Client: My target is a DUF1840 domain-containing protein from Inhella, or possibly one domain of it: MLIAFRSKADADVLMLWGPAQEVLNALGRLPAPEGIFLPEHIGAALQALELALQQPPIEADAGTDSQDDDTLVTLRRRAWPVKSQLERALAMKVPVLWGPA

The starting design is a 94-residue minibinder: SEEEEEEERRDARIFIRYLRKMLKRFKRKVKRLKKADEEEAERLIFDLEGYARDFKFYKETIEELPEEFAEELEALADIGDDILEDFEEAAARR

Predicted starting complex, target first:
Amino acid sequence: MLIAFRSKADADVLMLWGPAQEVLNALGRLPAPEGIFLPEHIGAALQALELALQQPPIEADAGTDSQDDDTLVTLRRRAWPVKSQLERALAMKVPVLWGPA
Amino acid sequence: SEEEEEEERRDARIFIRYLRKMLKRFKRKVKRLKKADEEEAERLIFDLEGYARDFKFYKETIEELPEEFAEELEALADIGDDILEDFEEAAARR
Repeated sequence: MLIAFRSKADADVLMLWGPAQEVLNALGRLPAPEGIFLPEHIGAALQALELALQQPPIEADAGTDSQDDDTLVTLRRRAWPVKSQLERALAMKVPVLWGPA
Repeated sequence: SEEEEEEERRDARIFIRYLRKMLKRFKRKVKRLKKADEEEAERLIFDLEGYARDFKFYKETIEELPEEFAEELEALADIGDDILEDFEEAAARR
């Protein structure tokens, strides 16, 4: 399933459902296939994302750090277009919507 | 499964259609940047940085799509690489 994040502030961002779920989770949302970030909620979403990107994953990883680094790098790359879209939307005071492309 | 493969093909076709439109807009805005005065250039660079970011991300998405679309997707990636290079050169000249 292909997801599109849409806002008047920026171009659409398309993302496969797997990556989209990870990004939505990092933004503090349940990974539903559609929804909306109202302008007043974007700040909290960006804060949640910032915290997620600063902290290593907690999952059962007591031993090896190379795979954890790849996971965090992957989330950072996948989240970046949506993070930028949300930042522009916040500045313009417009929503960001997501749903099936 | 066959149902999953059909969904992946549908997703790939939707993505290809979107990427073609996105690259057309990207190229058009780079052409405008080359003719722009200082005020317009600052705006265009801000917008174009978004296109460059998204295109770089989409090159990763291409690798996740079904191999039957690989030739078409690689051609689009090559076009996007040319546009990105053109943007970087135009921006560097300011």

How does it sit?

Consultant: The structures are models, and every statement about binding is a prediction drawn from them rather than a measurement. Two binder helices face the target. On the first, Glu7, Asp11, Ile14 and Tyr18 meet the target's Met1, Leu2, Asp12 and Leu14. On the second, Tyr58, Thr61 and Glu64 touch the target's Leu14 or Leu16, while Phe46, Arg53, Phe57 and Glu60 reach its helical stretch from Arg77 to Arg88.

Client: The first round is Glu64Ile. What happens?

Consultant: Glu64, on the second helix, rests against the target's Leu16. The variant is predicted to bind much more weakly, with no reliable placement on the target. A greasy neighbor might seem to suit leucine, but glutamate's reach or charge may matter more.

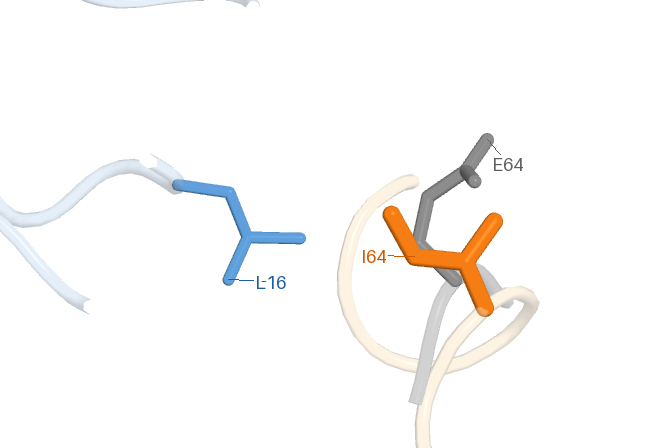
Glu64Ile beside the target's Leu16, with the old side chain gray, the new one orange and target residues blue. Only one of the repeated predictions is pictured each time, with dashes for its possible hydrogen bonds; some don't hold up in repeat predictions, and the text doesn't count them.

Client: What about Met22Gln + Glu89Arg?

Consultant: Neither residue, on the first and third helices respectively, keeps contact with the target. The pair is predicted to bind more tightly and becomes the running best. The new side chains also stay clear, but binder Phe15, Asp54 and Phe57 gain packing on the target's Leu2, Pro81 and Pro19, while Phe46's packing and the hydrogen bonds to target Met1 go. The effect looks indirect, and neither substitution can be credited alone.

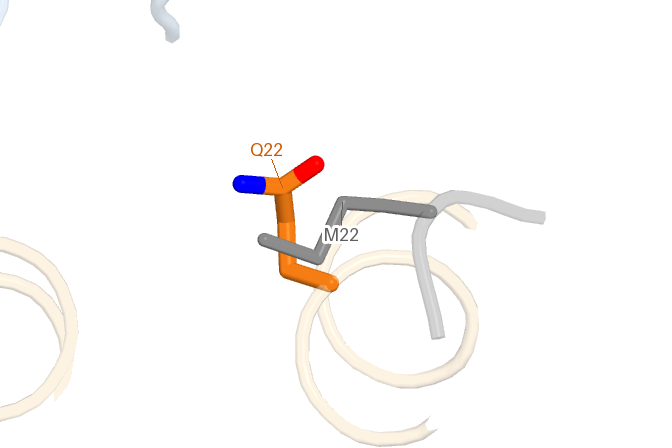
Met22Gln, with no target residue near enough to draw.

Client: And Tyr58Lys + Glu64Asp on top of that?

Consultant: Tyr58 now just grazes the target's Leu14, and Glu64 still lies on its Leu16. Predicted binding is far weaker, and no convincing pose emerges. Aspartate keeps the charge but shortens the reach, while lysine puts a charge near a hydrophobic residue; either could be responsible.

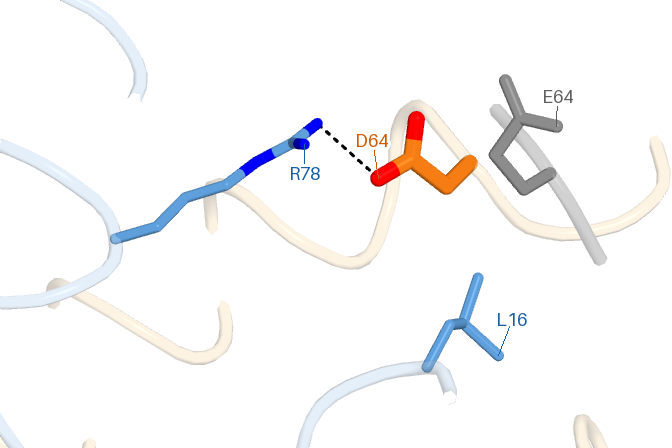
Glu64Asp with the target's Leu16 and Arg78.

Client: How does Arg25Gln + Glu60Lys fare?

Consultant: Arg25, on the first helix, brushes the target's Ala11, and Glu60 forms salt bridges with its Arg77 and Arg78. This variant is expected to bind much more weakly, and its position is uncertain. Lysine facing arginines would turn attraction into repulsion, the likelier cause, though Arg25Gln may contribute.

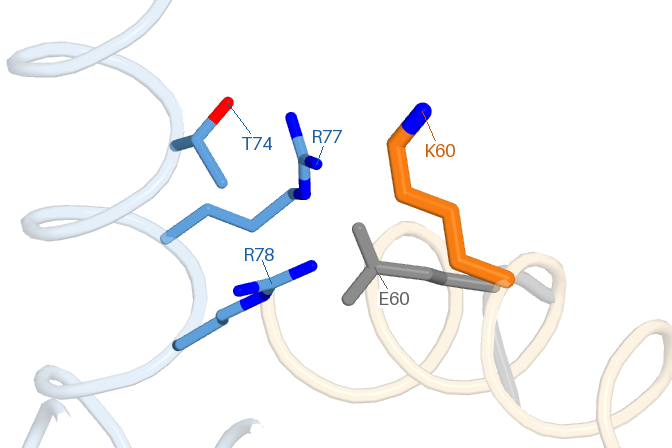
Glu60Lys, laid onto the earlier design's pose, with the target's Thr74, Arg77 and Arg78.

Client: What does Asp54Met do?

Consultant: Asp54, midway along the second helix, packs against the target's Pro81. The prediction is weaker binding. Methionine keeps that contact and binder Asp11 regains its hydrogen bond to target Met1, but Phe15 and Phe57 lose the target's Leu2 and Pro19. The longer side chain may unsettle the fit.

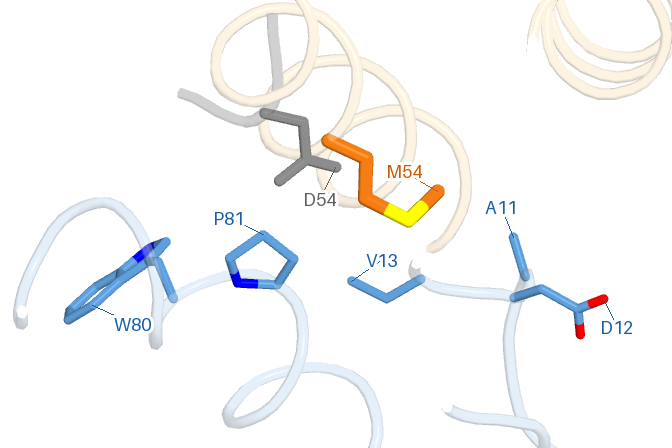
Asp54Met among the target's Ala11, Asp12, Val13, Trp80 and Pro81.

Client: Next is Tyr18Leu + Phe46Tyr.

Consultant: Tyr18 hydrogen-bonds to the target's Asp12 backbone and packs on Asp12 and Leu14; Phe46 currently has no lasting contact. Together the substitutions are predicted to bind more tightly, so both join the running best. The pose shifts: Leu18 and Phe15 pack on target Leu14, Gln22 takes over the bond to Asp12, and Tyr46 lies against target Arg88 with a backbone hydrogen bond. Asp54 and Phe57 give up some packing. The helices may seat better overall, but I cannot separate the two effects.

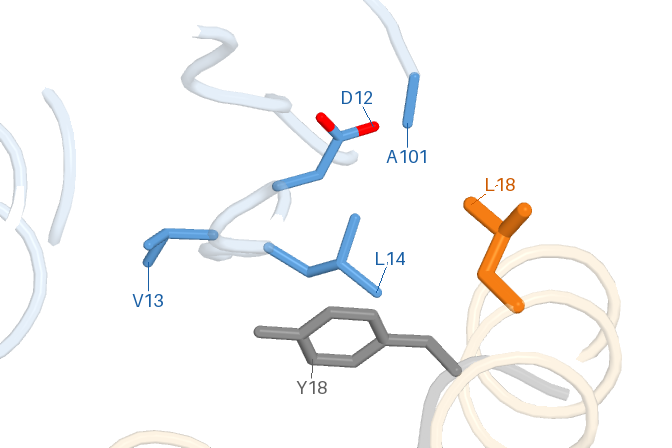
Tyr18Leu with the target's Asp12, Val13, Leu14 and Ala101.

Client: What follows from Phe15Leu + Asp54His?

Consultant: Phe15 covers the target's Leu2 and Leu14, while Asp54 now only skims its Ala11 to Val13 and Pro81. Binding is predicted to be much weaker. Leucine keeps both partners, and histidine hydrogen-bonds to target Asp10 and the Asp12 backbone, yet binder Asp11, Phe57 and Thr61 lose contacts with the target's Leu2, Met15 and Leu16. Local gains seem to come at the expense of the wider fit.

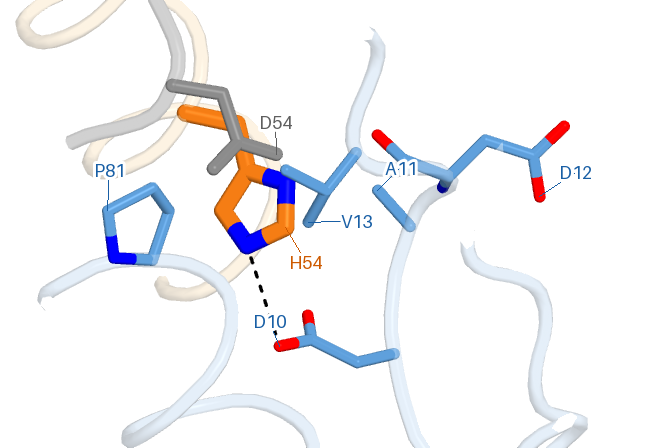
Asp54His with the target's Asp10, Ala11, Asp12, Val13 and Pro81.

Client: And Glu60Val + Thr61Met?

Consultant: Glu60 pairs with the target's Arg77, and Thr61 sits on its Leu16. The design is predicted to bind far more weakly. Methionine touches target Met15 as well as Leu16, but valine scarcely reaches Arg77. Losing the salt bridge is a plausible cause, consistent with the Glu60Lys round, although neither round changes Glu60 alone.

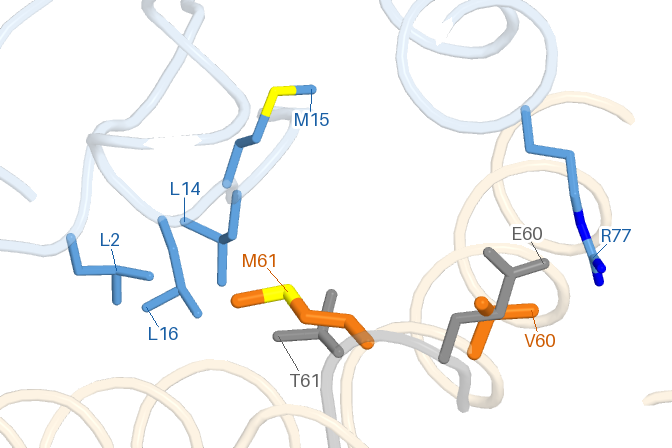
Thr61Met and Glu60Val with the target's Leu2, Leu14, Met15, Leu16 and Arg77.

Client: How about Phe15Leu + Leu18Ala?

Consultant: Both residues pack on the target's Leu14, and Phe15 also on its Leu2. Much weaker binding is predicted, without a dependable pose. Shrinking both side chains probably leaves too little hydrophobic surface to cover those leucines.

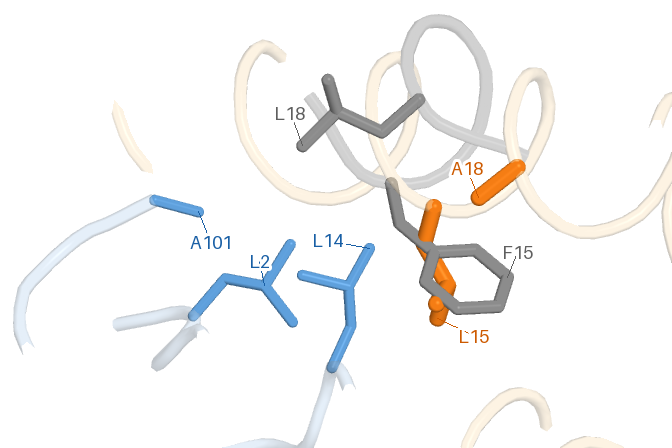
Phe15Leu and Leu18Ala with the target's Leu2, Leu14 and Ala101.

Client: What does Phe57Tyr change?

Consultant: Phe57 lies against the target's Met15, Arg78 and Pro81. Predicted binding is about the same, so the running best keeps phenylalanine. Tyrosine has the same partners, suggesting that the ring does the work and the hydroxyl is merely tolerated.

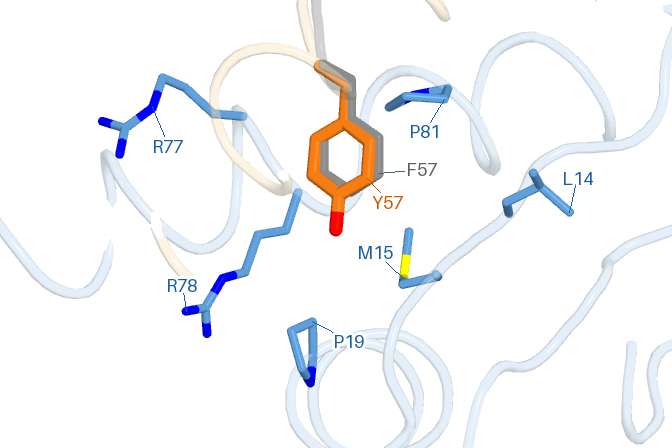
Phe57Tyr with the target's Leu14, Met15, Pro19, Arg77, Arg78 and Pro81.

Client: And Asp54Asn?

Consultant: Asp54 has only glancing contact with the target's Ala11, Asp12, Val13 and Pro81. This one is predicted to bind more tightly and is carried forward. Asparagine hydrogen-bonds to the target's Asp12 backbone. Its amide can donate a hydrogen bond, and it removes a negative charge near target Asp10 and Asp12. Methionine and histidine also remove that charge, so keeping aspartate's compact size probably matters too.

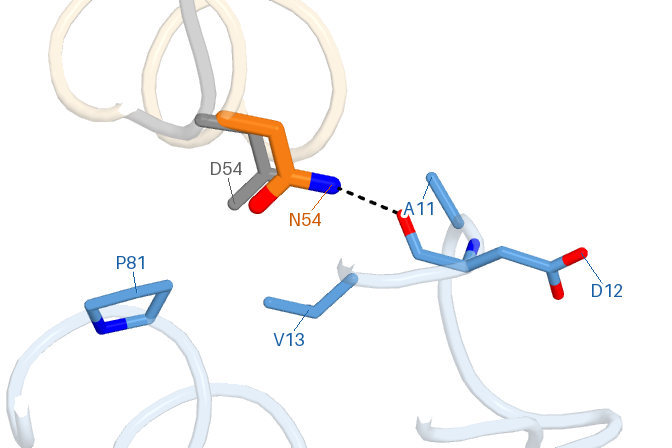
Asp54Asn with the target's Ala11, Asp12, Val13 and Pro81.

Client: What is the prediction for Leu18Met + Gly50Gln?

Consultant: Leu18 rests on the target's Leu14, and Gly50, on the second helix, lightly touches its Asp10 and Arg88. The pair is expected to bind more weakly. Methionine adds target Ala101, and glutamine packs on Asp10 and bonds to the Pro81 backbone. However, binder Arg53 loses its salt bridge to Asp10 and its packing on Pro81, so glutamine may be crowding out a more useful neighbor.

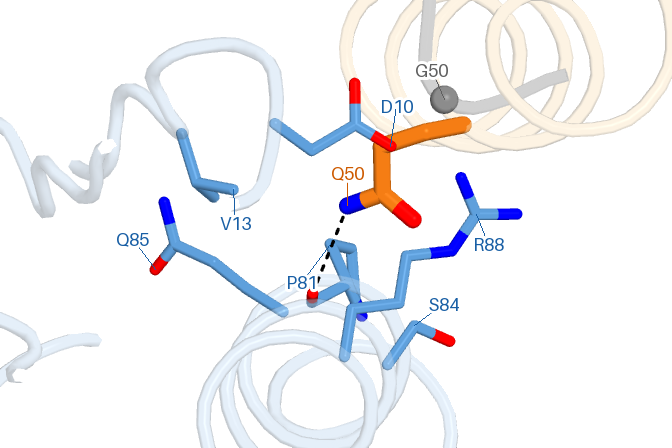
Gly50Gln with the target's Asp10, Val13, Pro81, Ser84, Gln85 and Arg88.

Client: What about Tyr51Asp?

Consultant: Tyr51, also on the second helix, leans on the target's Ala11. There is no appreciable change in predicted binding, and tyrosine stays. Aspartate hardly reaches Ala11, which suggests that this contact contributes little.

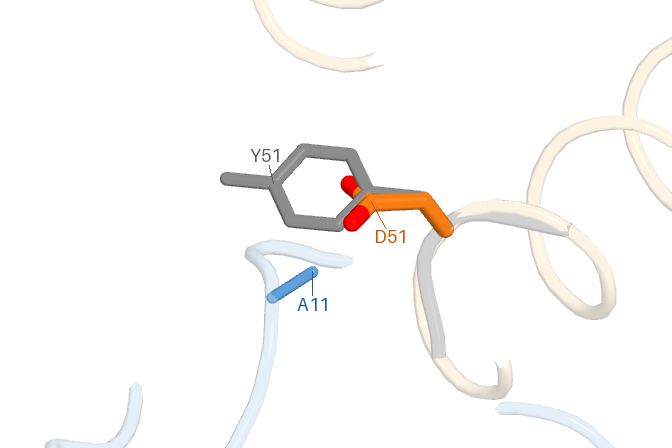
Tyr51Asp beside the target's Ala11.

Client: Does Phe15Tyr make a difference?

Consultant: Phe15 spans the target's Leu2 and Leu14. With tyrosine, the design is predicted to bind much more weakly. The ring keeps Leu2 but loses Leu14, and binder Asp11 drops its hydrogen bond to the Leu2 backbone. Unlike position 57, this hydrophobic spot apparently cannot accommodate a polar hydroxyl.

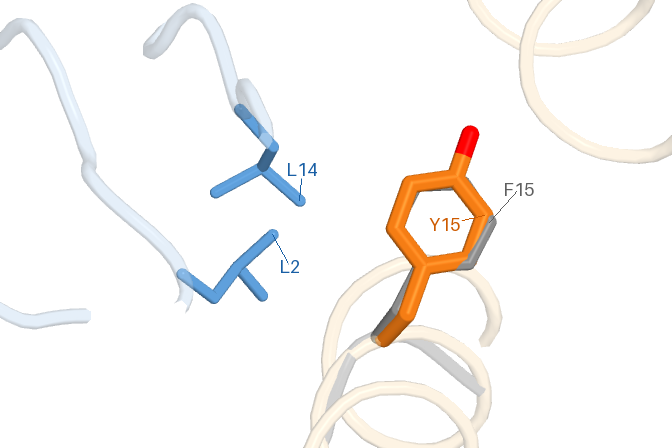
Phe15Tyr with the target's Leu2 and Leu14.

Client: And Tyr51Val + Tyr58Ile?

Consultant: Tyr51 touches the target's Ala11; Tyr58 packs on its Leu14 and hydrogen-bonds to the Asp12 and Leu14 backbone. Predicted binding weakens. Valine only grazes Ala11, and isoleucine makes no lasting contact. Asn54 gains a bond to the Ala11 backbone, but Arg53 and Thr61 lose packing. Since position 51 tolerates aspartate, losing Tyr58's ring and hydroxyl is the likelier cause.

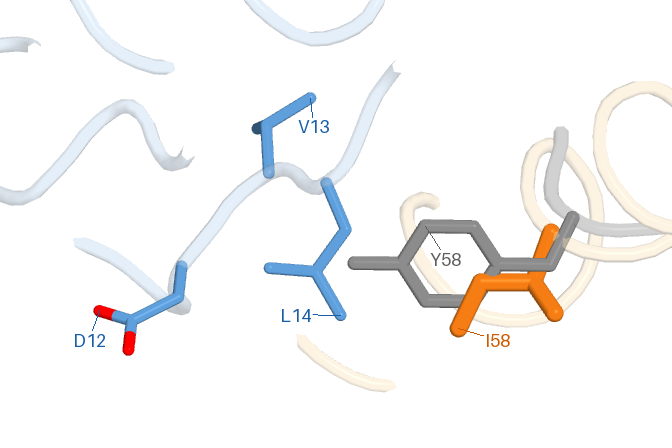
Tyr58Ile with the target's Asp12, Val13 and Leu14.

Client: How does Ile14Met compare?

Consultant: The binder's Ile14 packs against the target's Leu2. The variant is predicted to bind about as tightly and is not kept. Methionine makes the same contact, so the exact hydrophobic shape seems unimportant here.

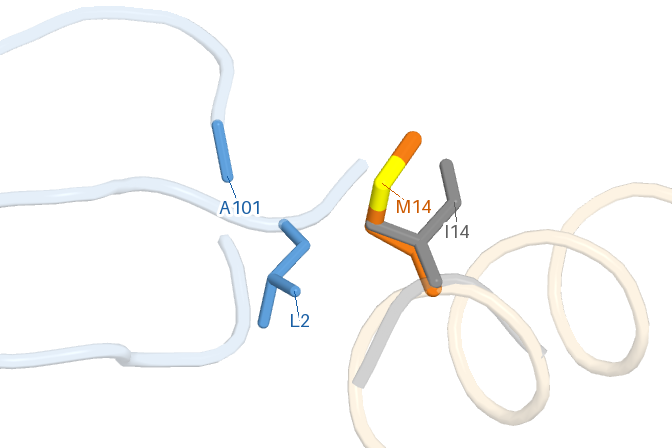
Ile14Met with the target's Leu2 and Ala101.

Client: What comes of Asp11Asn + Phe15Leu?

Consultant: Asp11 touches the target's Met1 and hydrogen-bonds to the Met1 and Leu2 backbone, while Phe15 covers its Leu2 and Leu14. The predicted result is far weaker binding. Asparagine keeps Met1 and adds target Leu16, but both new residues let go of Leu2. A carboxylate may suit the start of the target chain better than an amide, though the smaller leucine could share the blame.

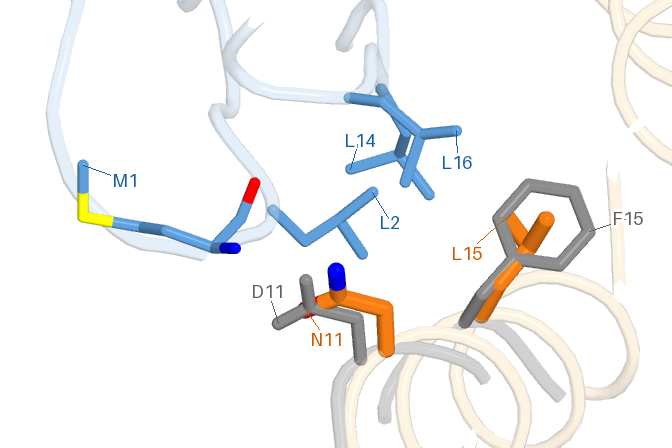
Asp11Asn and Phe15Leu with the target's Met1, Leu2, Leu14 and Leu16.

Client: And Ile14Leu + Glu49Leu?

Consultant: Ile14 sits on the target's Leu2, and Glu49, on the second helix, only brushes its Arg88. Predicted binding is essentially unchanged, so the running best stands. The leucine at 14 adds target Ala101, and the one at 49 remains peripheral. Binder Arg53 gains a hydrogen bond to target Ser84 while Asp11 loses its bond to Leu2, and these may offset each other.

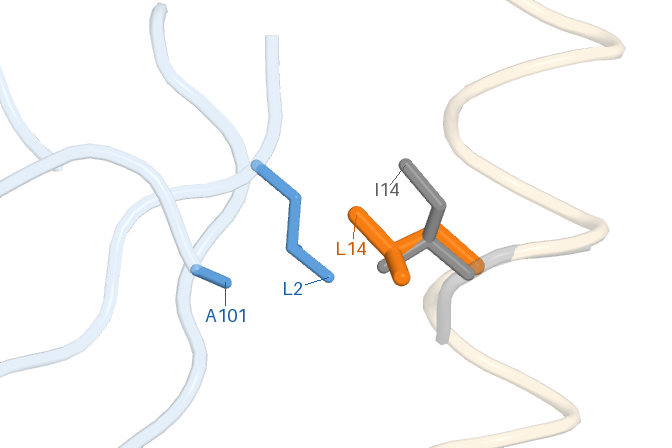
Ile14Leu with the target's Leu2 and Ala101.

Client: What about Phe15Leu + Asp47Glu?

Consultant: Phe15 packs on the target's Leu2 and Leu14, and Asp47, on the second helix, just reaches its Arg88. The pair is predicted to bind more weakly. Both new residues keep those contacts and Asp11 adds target Leu16, so the contacts do not explain the loss. Leucine may fill the space less well: every variant carrying Phe15Leu has weaker predicted binding, though it never appears alone.

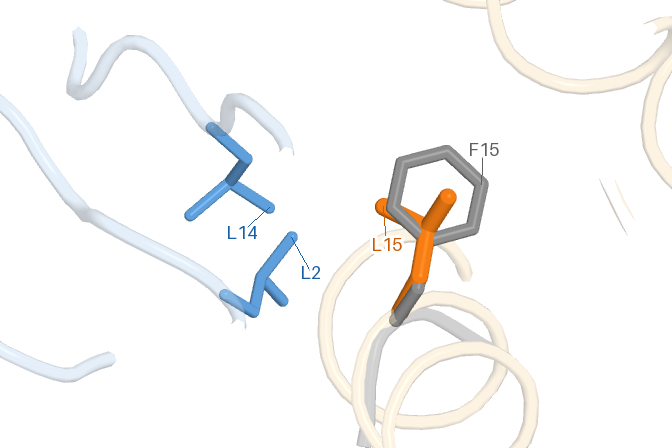
Phe15Leu with the target's Leu2 and Leu14.

Client: Which design comes out best overall?

Consultant: The one carrying Tyr18Leu + Met22Gln + Phe46Tyr + Asp54Asn + Glu89Arg. It has a confidently modeled interface and is predicted to bind much more tightly than the starting design: SEEEEEEERRDARIFIRLLRKQLKRFKRKVKRLKKADEEEAERLIYDLEGYARNFKFYKETIEELPEEFAEELEALADIGDDILEDFERAAARR

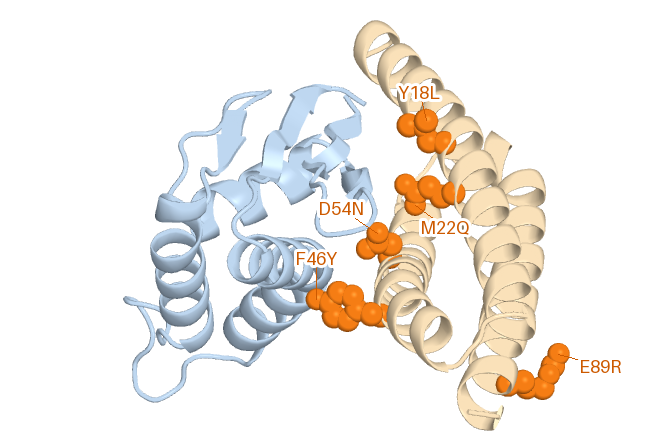
The whole final complex, with the target pale blue, the binder pale orange and the side chains that differ from the start as orange spheres.

Client: So what does this target want from a binder?

Consultant: The predictions favor hydrophobic cover for the target's Leu2 and Leu14, from phenylalanine at binder position 15, leucine at 18 and isoleucine, leucine or methionine at 14. They favor side chains that hydrogen-bond to the target's backbone: Asp11, the compact Asn54 and Tyr58. Along the target's helical stretch, they favor an aromatic ring at 57, Tyr46 against Arg88, and glutamates at 60 and 64, which in the final model pair with Arg77 and Arg78. Binder Arg53 bridges to target Asp10, and Gly50 appears to leave it room. Positions 49 and 51 look forgiving.

The predictions argue against a hydroxyl at 15, methionine at 54 and isoleucine at 64. Less certainly, since these substitutions come in pairs, they argue against shrinking 15, 18 or 64, enlarging 50, replacing Tyr58, or removing the negative charge at 11 or 60. Extra contacts at one position are a poor guide when neighboring residues lose theirs.